Researcher: The target is gluconokinase from Acytosteliales, possibly one domain of it: MSTEEPSIQSSVTTCHCVVVMGVSGSGKSVVGYSLSTLLRCKFIDGDDLHPRANILKMASGQPLNDDDRLPWLIRLNDVAFSLSHKNERGVLVCSALKRRYRDILRKDNPGIMFIYLKGSFEVILERLQARSGHFMPSSLLTSQFQALEEPSESEEPDVLHVNIDTGSVEEVSKLCYQMLYQRNF

The starting minibinder has 69 residues: QELTPEEIFARGEMLMEMDEELADMLDILKEAAKNGDEEAKEAYKEFKKFYKKFNKFSAKFLKKYYKNQ

In silico complex, binder last:
């Protein structure tokens, strides 16, 4: 429980890091960047933090498994920890599709929150196909949705759900800002 | 060497994720340039050239291995 007043068991936790998550095509980076400007805080793209071994594996066309992702997720956890230790705020972009990945980011980071950019398959597919010149196989997006372990409000109350189907980047980003403000970000 | 079906699919996923990141960065740079950021204006031009080359490579790969989907 996050409050502005201290408690016996733990100090009041302030949110120092929000992770913008979602499938490919949901607009994580552009919304995350816009949000960081509204919050006047750092913008951090998690994909820039992949270790060399992962970069080489992806470049060779080999899939990353959960063991490959662990060192990467630990680096992202360290970024969130550093923000908290320095009393700085940041927006971190990471797909974070599986509960296990989100739990790795949470470890020792009680001030972390997530924004899940939720979009329908149809809207996201249309976005992806427009960018790639109309040849983006739907099976690639299907695999993203199949990998997604959608966070539930009851089991992951630190995840804010934001629907992207009808909103502009500006409108979605302002909603994210308002929801975070209500949570003392 | 010939790519396995698993490798083909993994590369397709990587290309989709890279496409999102590059397109989103271009959108960020375009917006900053509209607001008068001269460094963003120049970066936008260079990233757009790179994105065109990436898109040609990505489309060629996807058409070769996914043309019946």
């Amino acid at each position: 429980m996050s409050t502005e007043e201290p408690s016996i068991q733990s100090s009041v936790t302030t949110c120092h890091c929000v992770v913008v998550m979602g499938v490919s095509g949901s607009g994580k980076s552009v919304v995350g960047y816009s949000l960081s400007t509204l919050l006047r805080c750092k913008f951090i793209d998690g994909d820039d933090l992949h270790p060399r071994a992962n970069i080489l594996k992806m470049a060779s066309g080999q899939p990353l498994n959960d063991d490959d992702r662990l060192p990467w997720l630990i680096r992202l956890n360290d970024v969130a920890f550093s923000l908290s230790h320095k009393n700085e705020r940041g927006v971190l972009v990471c797909s974070a599709l599986k509960r296990r990945y989100r739990d790795i980011l949470r470890k020792d980071n009680p001030g972390i929150m997530f924004i899940y950019l939720k979009g329908s398959f149809e809207v996201i597919l249309e976005r992806l196909q427009a960018r790639s010149g109309h040849f983006m196989p739907s099976s690639l997006l299907t695999s993203q949705f199949q990998a997604l372990e959608e966070p539930s409000e009851s089991e992951e109350p630190d995840v804010l759900h934001v629907n992207i189907d009808t909103g502009s980047v500006e409108e979605v980003s302002k909603l994210c800002y308002q929801m975070l403000y209500q949570r003392n970000f | 060497q010939e790519l396995t079906p698993e490798e083909i699919f993994a590369r397709g996923e990587m290309l989709m994720e890279m496409d999102e990141e590059l397109a989103d960065m271009l959108d960020i740079l375009k917006e900053a340039a509209k607001n008068g950021d001269e460094e963003a204006k120049e970066a936008y031009k260079e990233f757009k050239k790179f994105y065109k080359k990436f898109n040609k490579f990505s489309a060629k790969f996807l058409k070769k291995y996914y043309k019946n989907q």

How does it sit on the target?

Modeller: It has two main helices, but no reliable placement on the target. All structures and binding effects here are predictions, and none of these binders has been made or tested. Each design mutates the parent, meaning the best binder so far.

Researcher: Does E21D help, hurt or make no difference?

Modeller: It is predicted to be neutral, so the parent stays. The mutation shortens an acid in binder helix 1 and keeps its charge. Neither version docks convincingly.

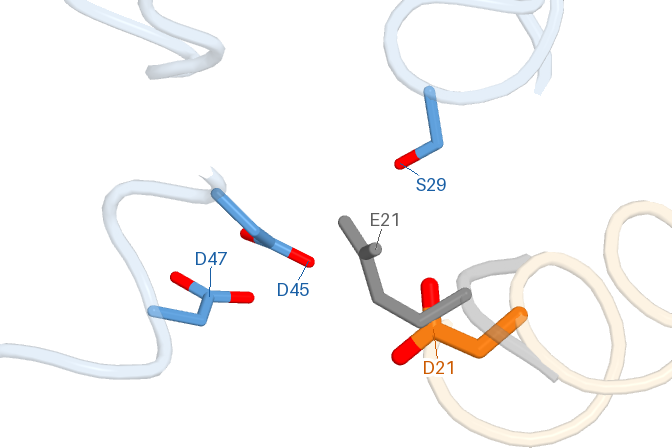
E21D near target Ser29, Asp45 and Asp47, with the old side chain gray, the new one orange and target residues blue. Only one of the repeated predictions is pictured each time, with dashes for its possible hydrogen bonds; the description keeps to bonds found in a majority of the models.

Researcher: How does E7D+M16S+Y51I alter the interaction?

Modeller: The predicted interaction is diminished, and the mutations are dropped. Binder helix 1 gets a shorter acid and swaps methionine for a small polar group, while helix 2 loses an aromatic ring. Without a dependable pose, contacts cannot explain the decline.

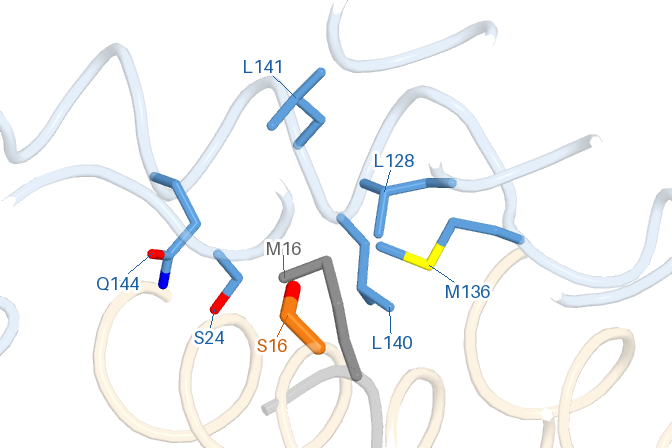
M16S with target Ser24, Met136, Leu140 and Gln144.

Researcher: Is R11K predicted to strengthen or weaken binding?

Modeller: Neither; predicted binding stays about the same, and the parent remains. One positive side chain replaces another in binder helix 1, and the placement is still unresolved.

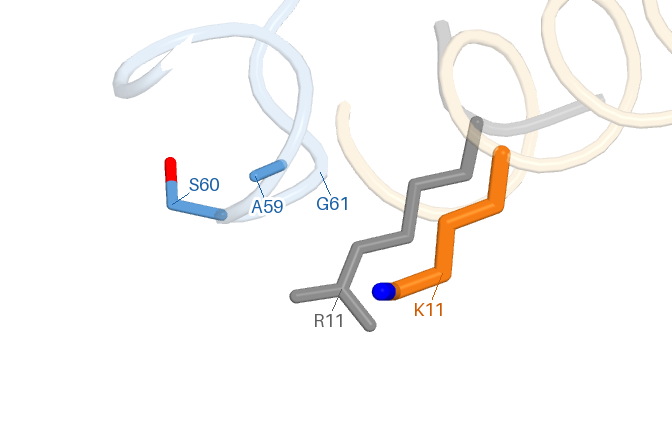
R11K with target Ala59, Ser60 and Gly61.

Researcher: Is E17Q+D24Q+Y66F an upgrade or a downgrade?

Modeller: A predicted upgrade, and the new parent. A defined pose now appears. In binder helix 1, Gln17 hydrogen-bonds to target Asp47, while Gln24 rests against target Ser29 and Val30 and bonds to the latter's backbone. Phe66, in a binder loop, meets target Phe135, Pro137 and Leu140. Removing an acid near Asp47 may ease repulsion, and phenylalanine suits a nonpolar patch, but the credit cannot be divided.

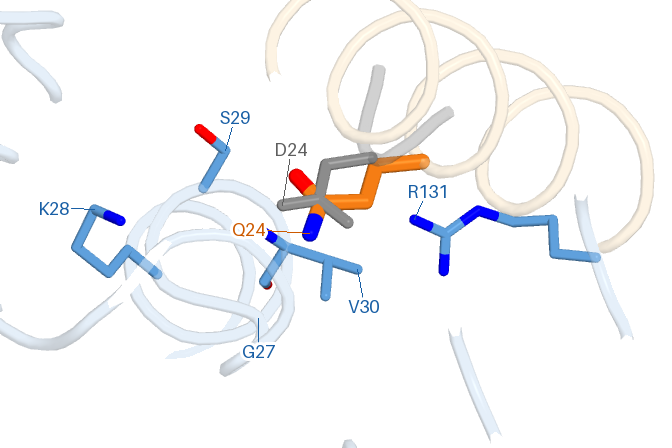
D24Q with target Lys28, Ser29, Val30 and Arg131.

Researcher: How does F9Y+M16N+Y51H compare with the parent?

Modeller: It is expected to underperform by a wide margin and is discarded. The defined pose disappears. In the parent, binder Phe9 contacts target Ser139, Leu140 and Ser143; binder Met16 contacts target Ser24, Met136, Leu140 and Gln144; and binder Tyr51 hydrogen-bonds to the backbone of target Arg131. Added polarity around Leu140 plausibly disrupts packing, though any of the mutations could be responsible.

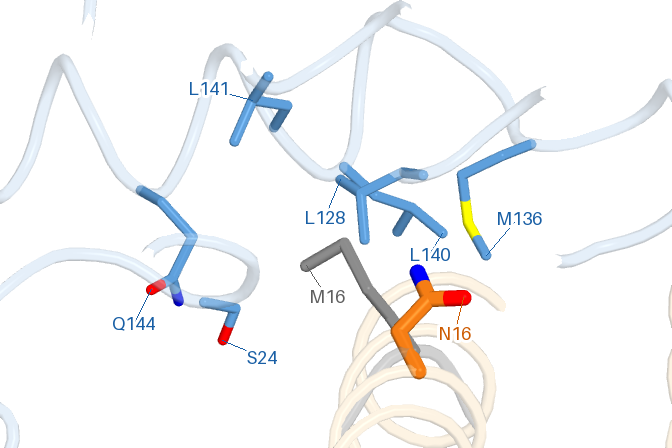
M16N laid onto the parent's pose, with target Ser24, Met136, Leu140 and Gln144.

Researcher: How would you rate E20D: helpful, harmful or neutral?

Modeller: It is predicted to help greatly and is carried forward. In helix 1, binder Glu20 lies against target Ser24 and Gly25, bonding to the Gly25 and Gly27 backbones. Asp20 keeps the Gly25 bond, touches target Leu128 and takes over a salt bridge to target Arg131 from binder Asp19. Binder Gln24 gains a bond to the target Lys28 backbone, although binder Gln17 loses its bond to Asp47. The shorter acid apparently fits better between the target's glycine-rich loop and Arg131.

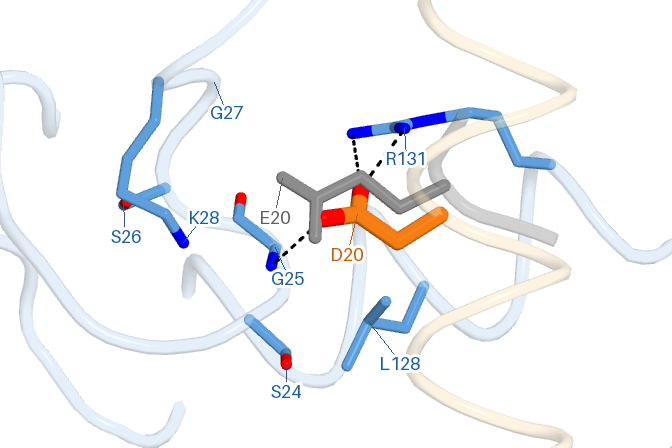
E20D with target Ser24, Gly25, Gly27, Leu128 and Arg131.

Researcher: What does A23G+A32K do to the interaction?

Modeller: The modelled interaction is enhanced, and both helix 1 mutations stay. Binder Ala23 leans on target Arg131, whereas Gly23 hydrogen-bonds to it through the backbone. Binder Lys32 reaches target Tyr33, where alanine has no lasting contact. The Arg131 salt bridge also passes from binder Asp20 to Asp27. Either the extra room or the longer reach could explain the gain.

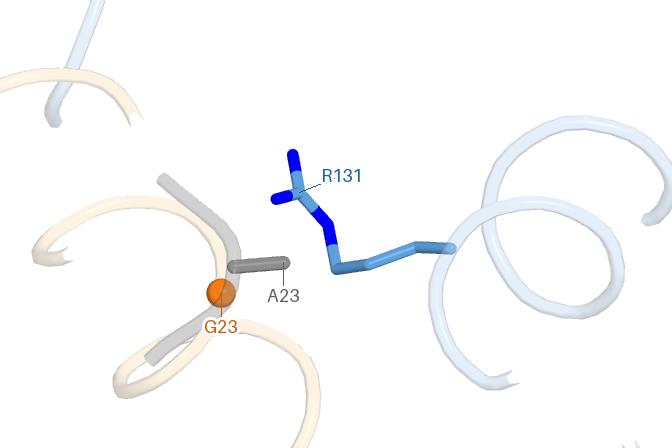
A23G with target Arg131.

Researcher: Should D27E+L62F strengthen or weaken binding?

Modeller: It is predicted to strengthen it, and becomes the parent. Binder Glu27 keeps the aspartate's contact with target Val30 and its bridge to Arg131, which binder Asp20 now bridges again. In helix 2, binder Leu62 covers target Met136 and Pro137, while Phe62 extends to His134, Phe135 and Leu140 as well. The broad ring may cover this largely nonpolar stretch better, though its effect is not isolated.

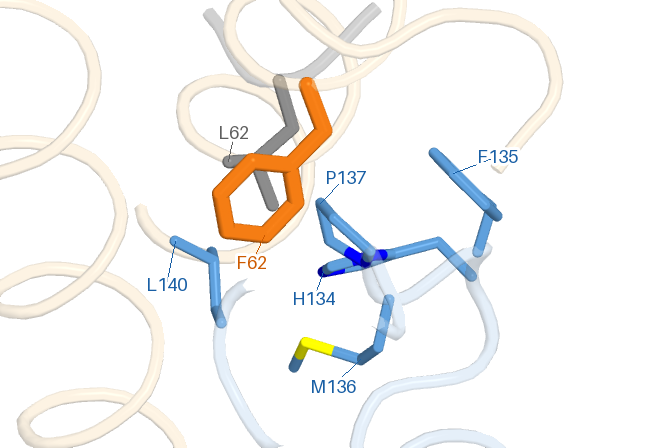
L62F with target His134, Phe135, Met136, Pro137 and Leu140.

Researcher: Is I28L+A59L a step up or down?

Modeller: A predicted step down, so the parent stands. In helix 1, binder Ile28 touches target Ser29, Val30, Tyr33 and Phe43. Leucine keeps only Val30 and Tyr33, and binder Glu27 loses Val30. In helix 2, binder position 59 meets target His134 either way. Isoleucine's branching may fit better, or the added bulk at 59 may be costly.

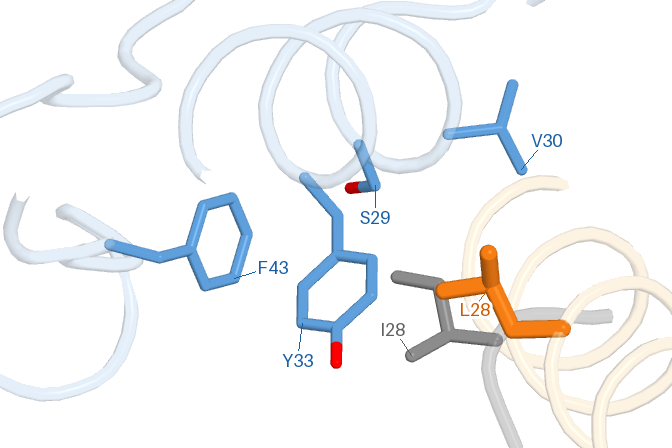
I28L with target Ser29, Val30, Tyr33 and Phe43.

Researcher: Evaluate D20W+A59H against the parent.

Modeller: It probably falls far short in predicted binding, and is set aside. Binder Trp20 spreads over target Ser24, Gly25, Arg127, Leu128 and Arg131, but lacks aspartate's backbone bond and salt bridge. Binder Gln24 also loses its bond to target Lys28. Binder His59, like alanine, touches target His134. Wider packing seems a poor substitute for those polar links, although His59 may share the blame.

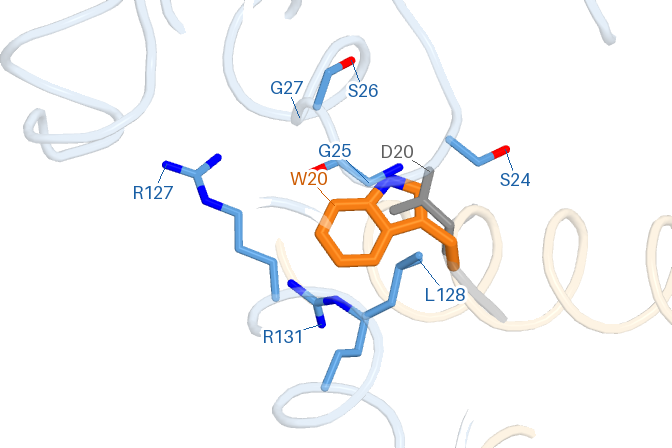
D20W with target Ser24, Gly25, Arg127, Leu128 and Arg131.

Researcher: Does Q69E help, hurt or neither?

Modeller: It is neutral in the prediction and is not adopted. At the binder's tail, both residues contact target Phe135 and Pro137 and hydrogen-bond to Ser139. Glutamate adds a bond to the target Ser138 backbone, perhaps worth little at a chain end where water can compete.

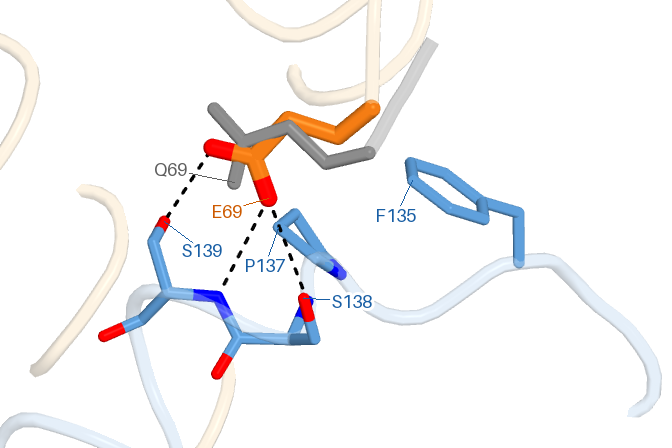
Q69E with target Phe135, Pro137, Ser138 and Ser139.

Researcher: How does E13G+M14I+Q69L change the interaction?

Modeller: It leaves the computed interaction about the same, so the parent is retained. Binder Gly13 gives up glutamate's hydrogen bond to target Ser143 and only grazes Leu140. Binder Ile14 keeps methionine's contacts with target Met58 and Gly61, while binder Leu69 has no steady partner. This suggests that the polar contacts at 13 and 69 are dispensable.

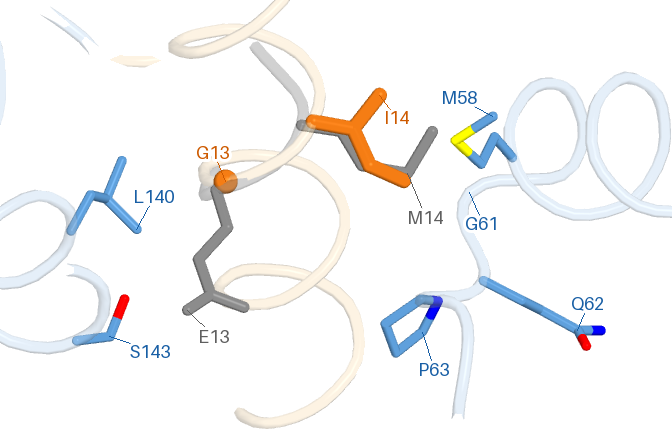
M14I and E13G with target Met58, Gly61, Leu140 and Ser143.

Researcher: Is Q24V+F66V expected to bind more strongly or more weakly?

Modeller: Far more weakly, by prediction, and it is dropped. The pose shifts. Binder Val24 touches target Ser29, Val30, Tyr33 and Phe43, but cannot reproduce glutamine's hydrogen bonds to the backbone of Lys28, Ser29 and Val30. Binder Val66 keeps target Pro137 but loses Leu140. The missing amide and the missing ring could both matter.

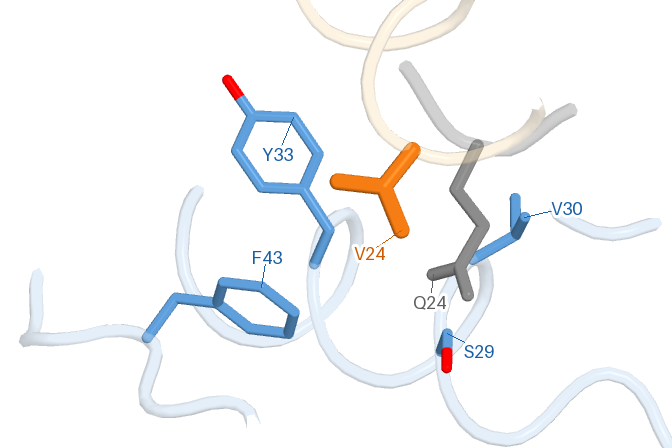
Q24V with target Ser29, Val30, Tyr33 and Phe43, the old binder laid onto the new pose.

Researcher: Would K32F+A59R+F62Y be an upgrade or a downgrade?

Modeller: A predicted downgrade, so it is not kept. Binder Phe32 loses lysine's contact with target Tyr33, and binder Tyr62 loses phenylalanine's contact with target Phe135. Binder Arg59 still meets target His134, but neighbouring binder Ser58 stops hydrogen-bonding to it. Binder Glu21 also comes close to the like-charged target Asp45. These costs may add up.

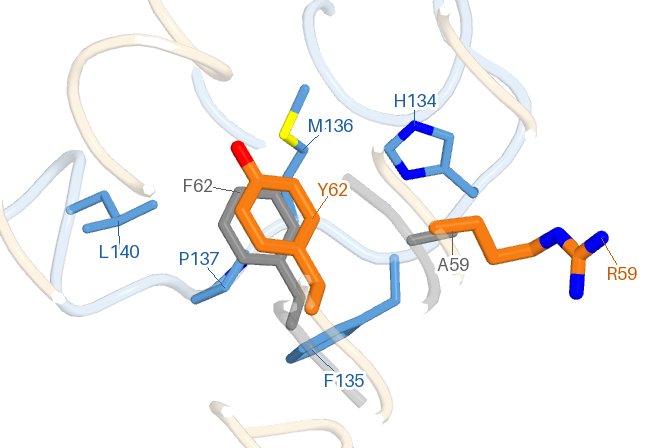
F62Y and A59R with target His134, Phe135, Met136, Pro137 and Leu140.

Researcher: How does D20E+E27M+F66I measure up to the parent?

Modeller: It is expected to do far worse and is rejected. Binder Glu20 keeps the bond to target Gly25 but loses Ser24, Leu128 and the Arg131 bridge. Binder Met27 also gives up its bridge, merely brushing target Val30 and Val169, and binder Ile66 loses target Leu140. Binder Asp19 pairs with Arg131 instead, apparently without making up for these losses.

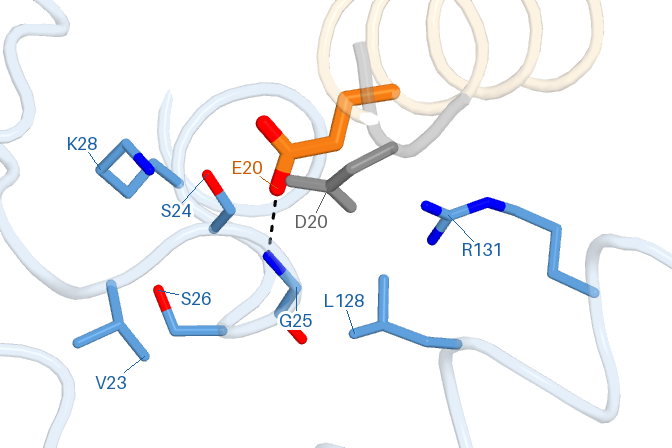
D20E with target Ser24, Gly25, Leu128 and Arg131.

Researcher: Rate D19S+E21K+Q69E: helps, hurts or neutral?

Modeller: It helps predicted binding, and the mutations are kept. Binder Glu21 sits near the like-charged target Asp47, whereas Lys21 forms salt bridges with Asp45 and Asp47. Binder Ser19 loses aspartate's bond to target His134 and only skims Ser132 and Met136. Binder Glu69 keeps most of glutamine's contacts, and binder Tyr51 regains its bond to the target Arg131 backbone. Since Q69E alone is neutral, the charge reversal is a likely cause, though D19S may contribute.

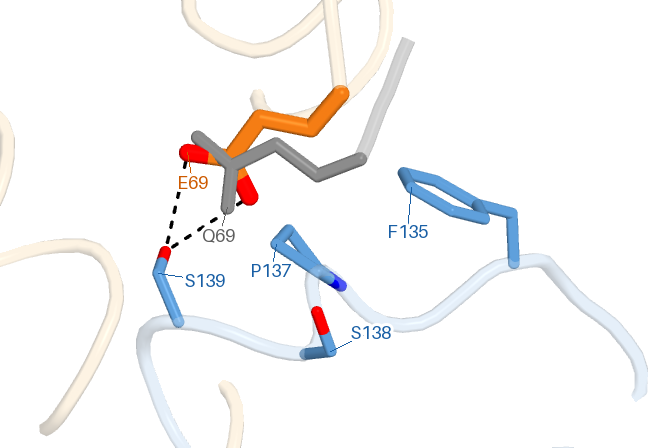
Q69E beside target Phe135, Pro137, Ser138 and Ser139.

Researcher: Which design is best overall?

Modeller: That last one, with a confidently modelled interface and far better predicted binding than the start. It carries E17Q+D19S+E20D+E21K+A23G+D24Q+D27E+A32K+L62F+Y66F+Q69E and reads: QELTPEEIFARGEMLMQMSDKLGQMLEILKEKAKNGDEEAKEAYKEFKKFYKKFNKFSAKFFKKYFKNE

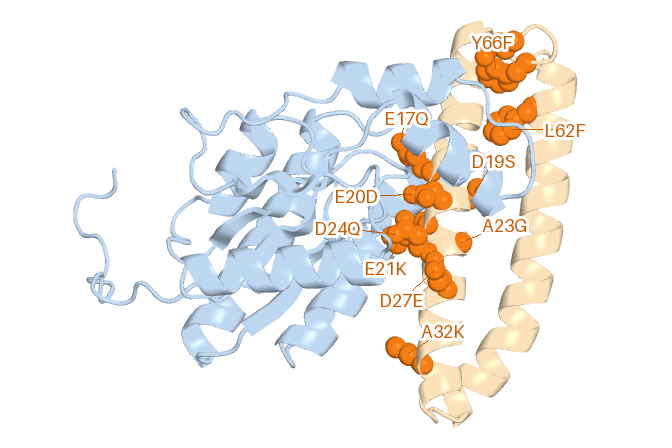
The final complex, with the target pale blue, the binder pale orange and side chains that differ from the start as orange spheres.

Researcher: What does this target want from a binder?

Modeller: Along binder helix 1, the predictions favor well-matched polar groups. The clearest case is a short acid, Asp20, between target Gly25 and Arg131. Combined mutations also support binder Gln24 against the backbone of target Lys28 to Val30, an acid at binder position 27 for Arg131, and binder Lys21 facing target Asp45 and Asp47.

For packing, they favor binder Phe9, Met16, Phe62 and Phe66 around the target patch of Met136, Pro137 and Leu140, with binder Ile28 and Lys32 against target Tyr33. Binder positions 13, 14 and 69 look tolerant.

They argue against longer or bulkier residues at binder position 20. Less certainly, because these mutations come in groups, they disfavor small polar residues at 16, valine at 24, replacing Tyr51, enlarging Ala59 and trading the ring at 66 for a branched side chain.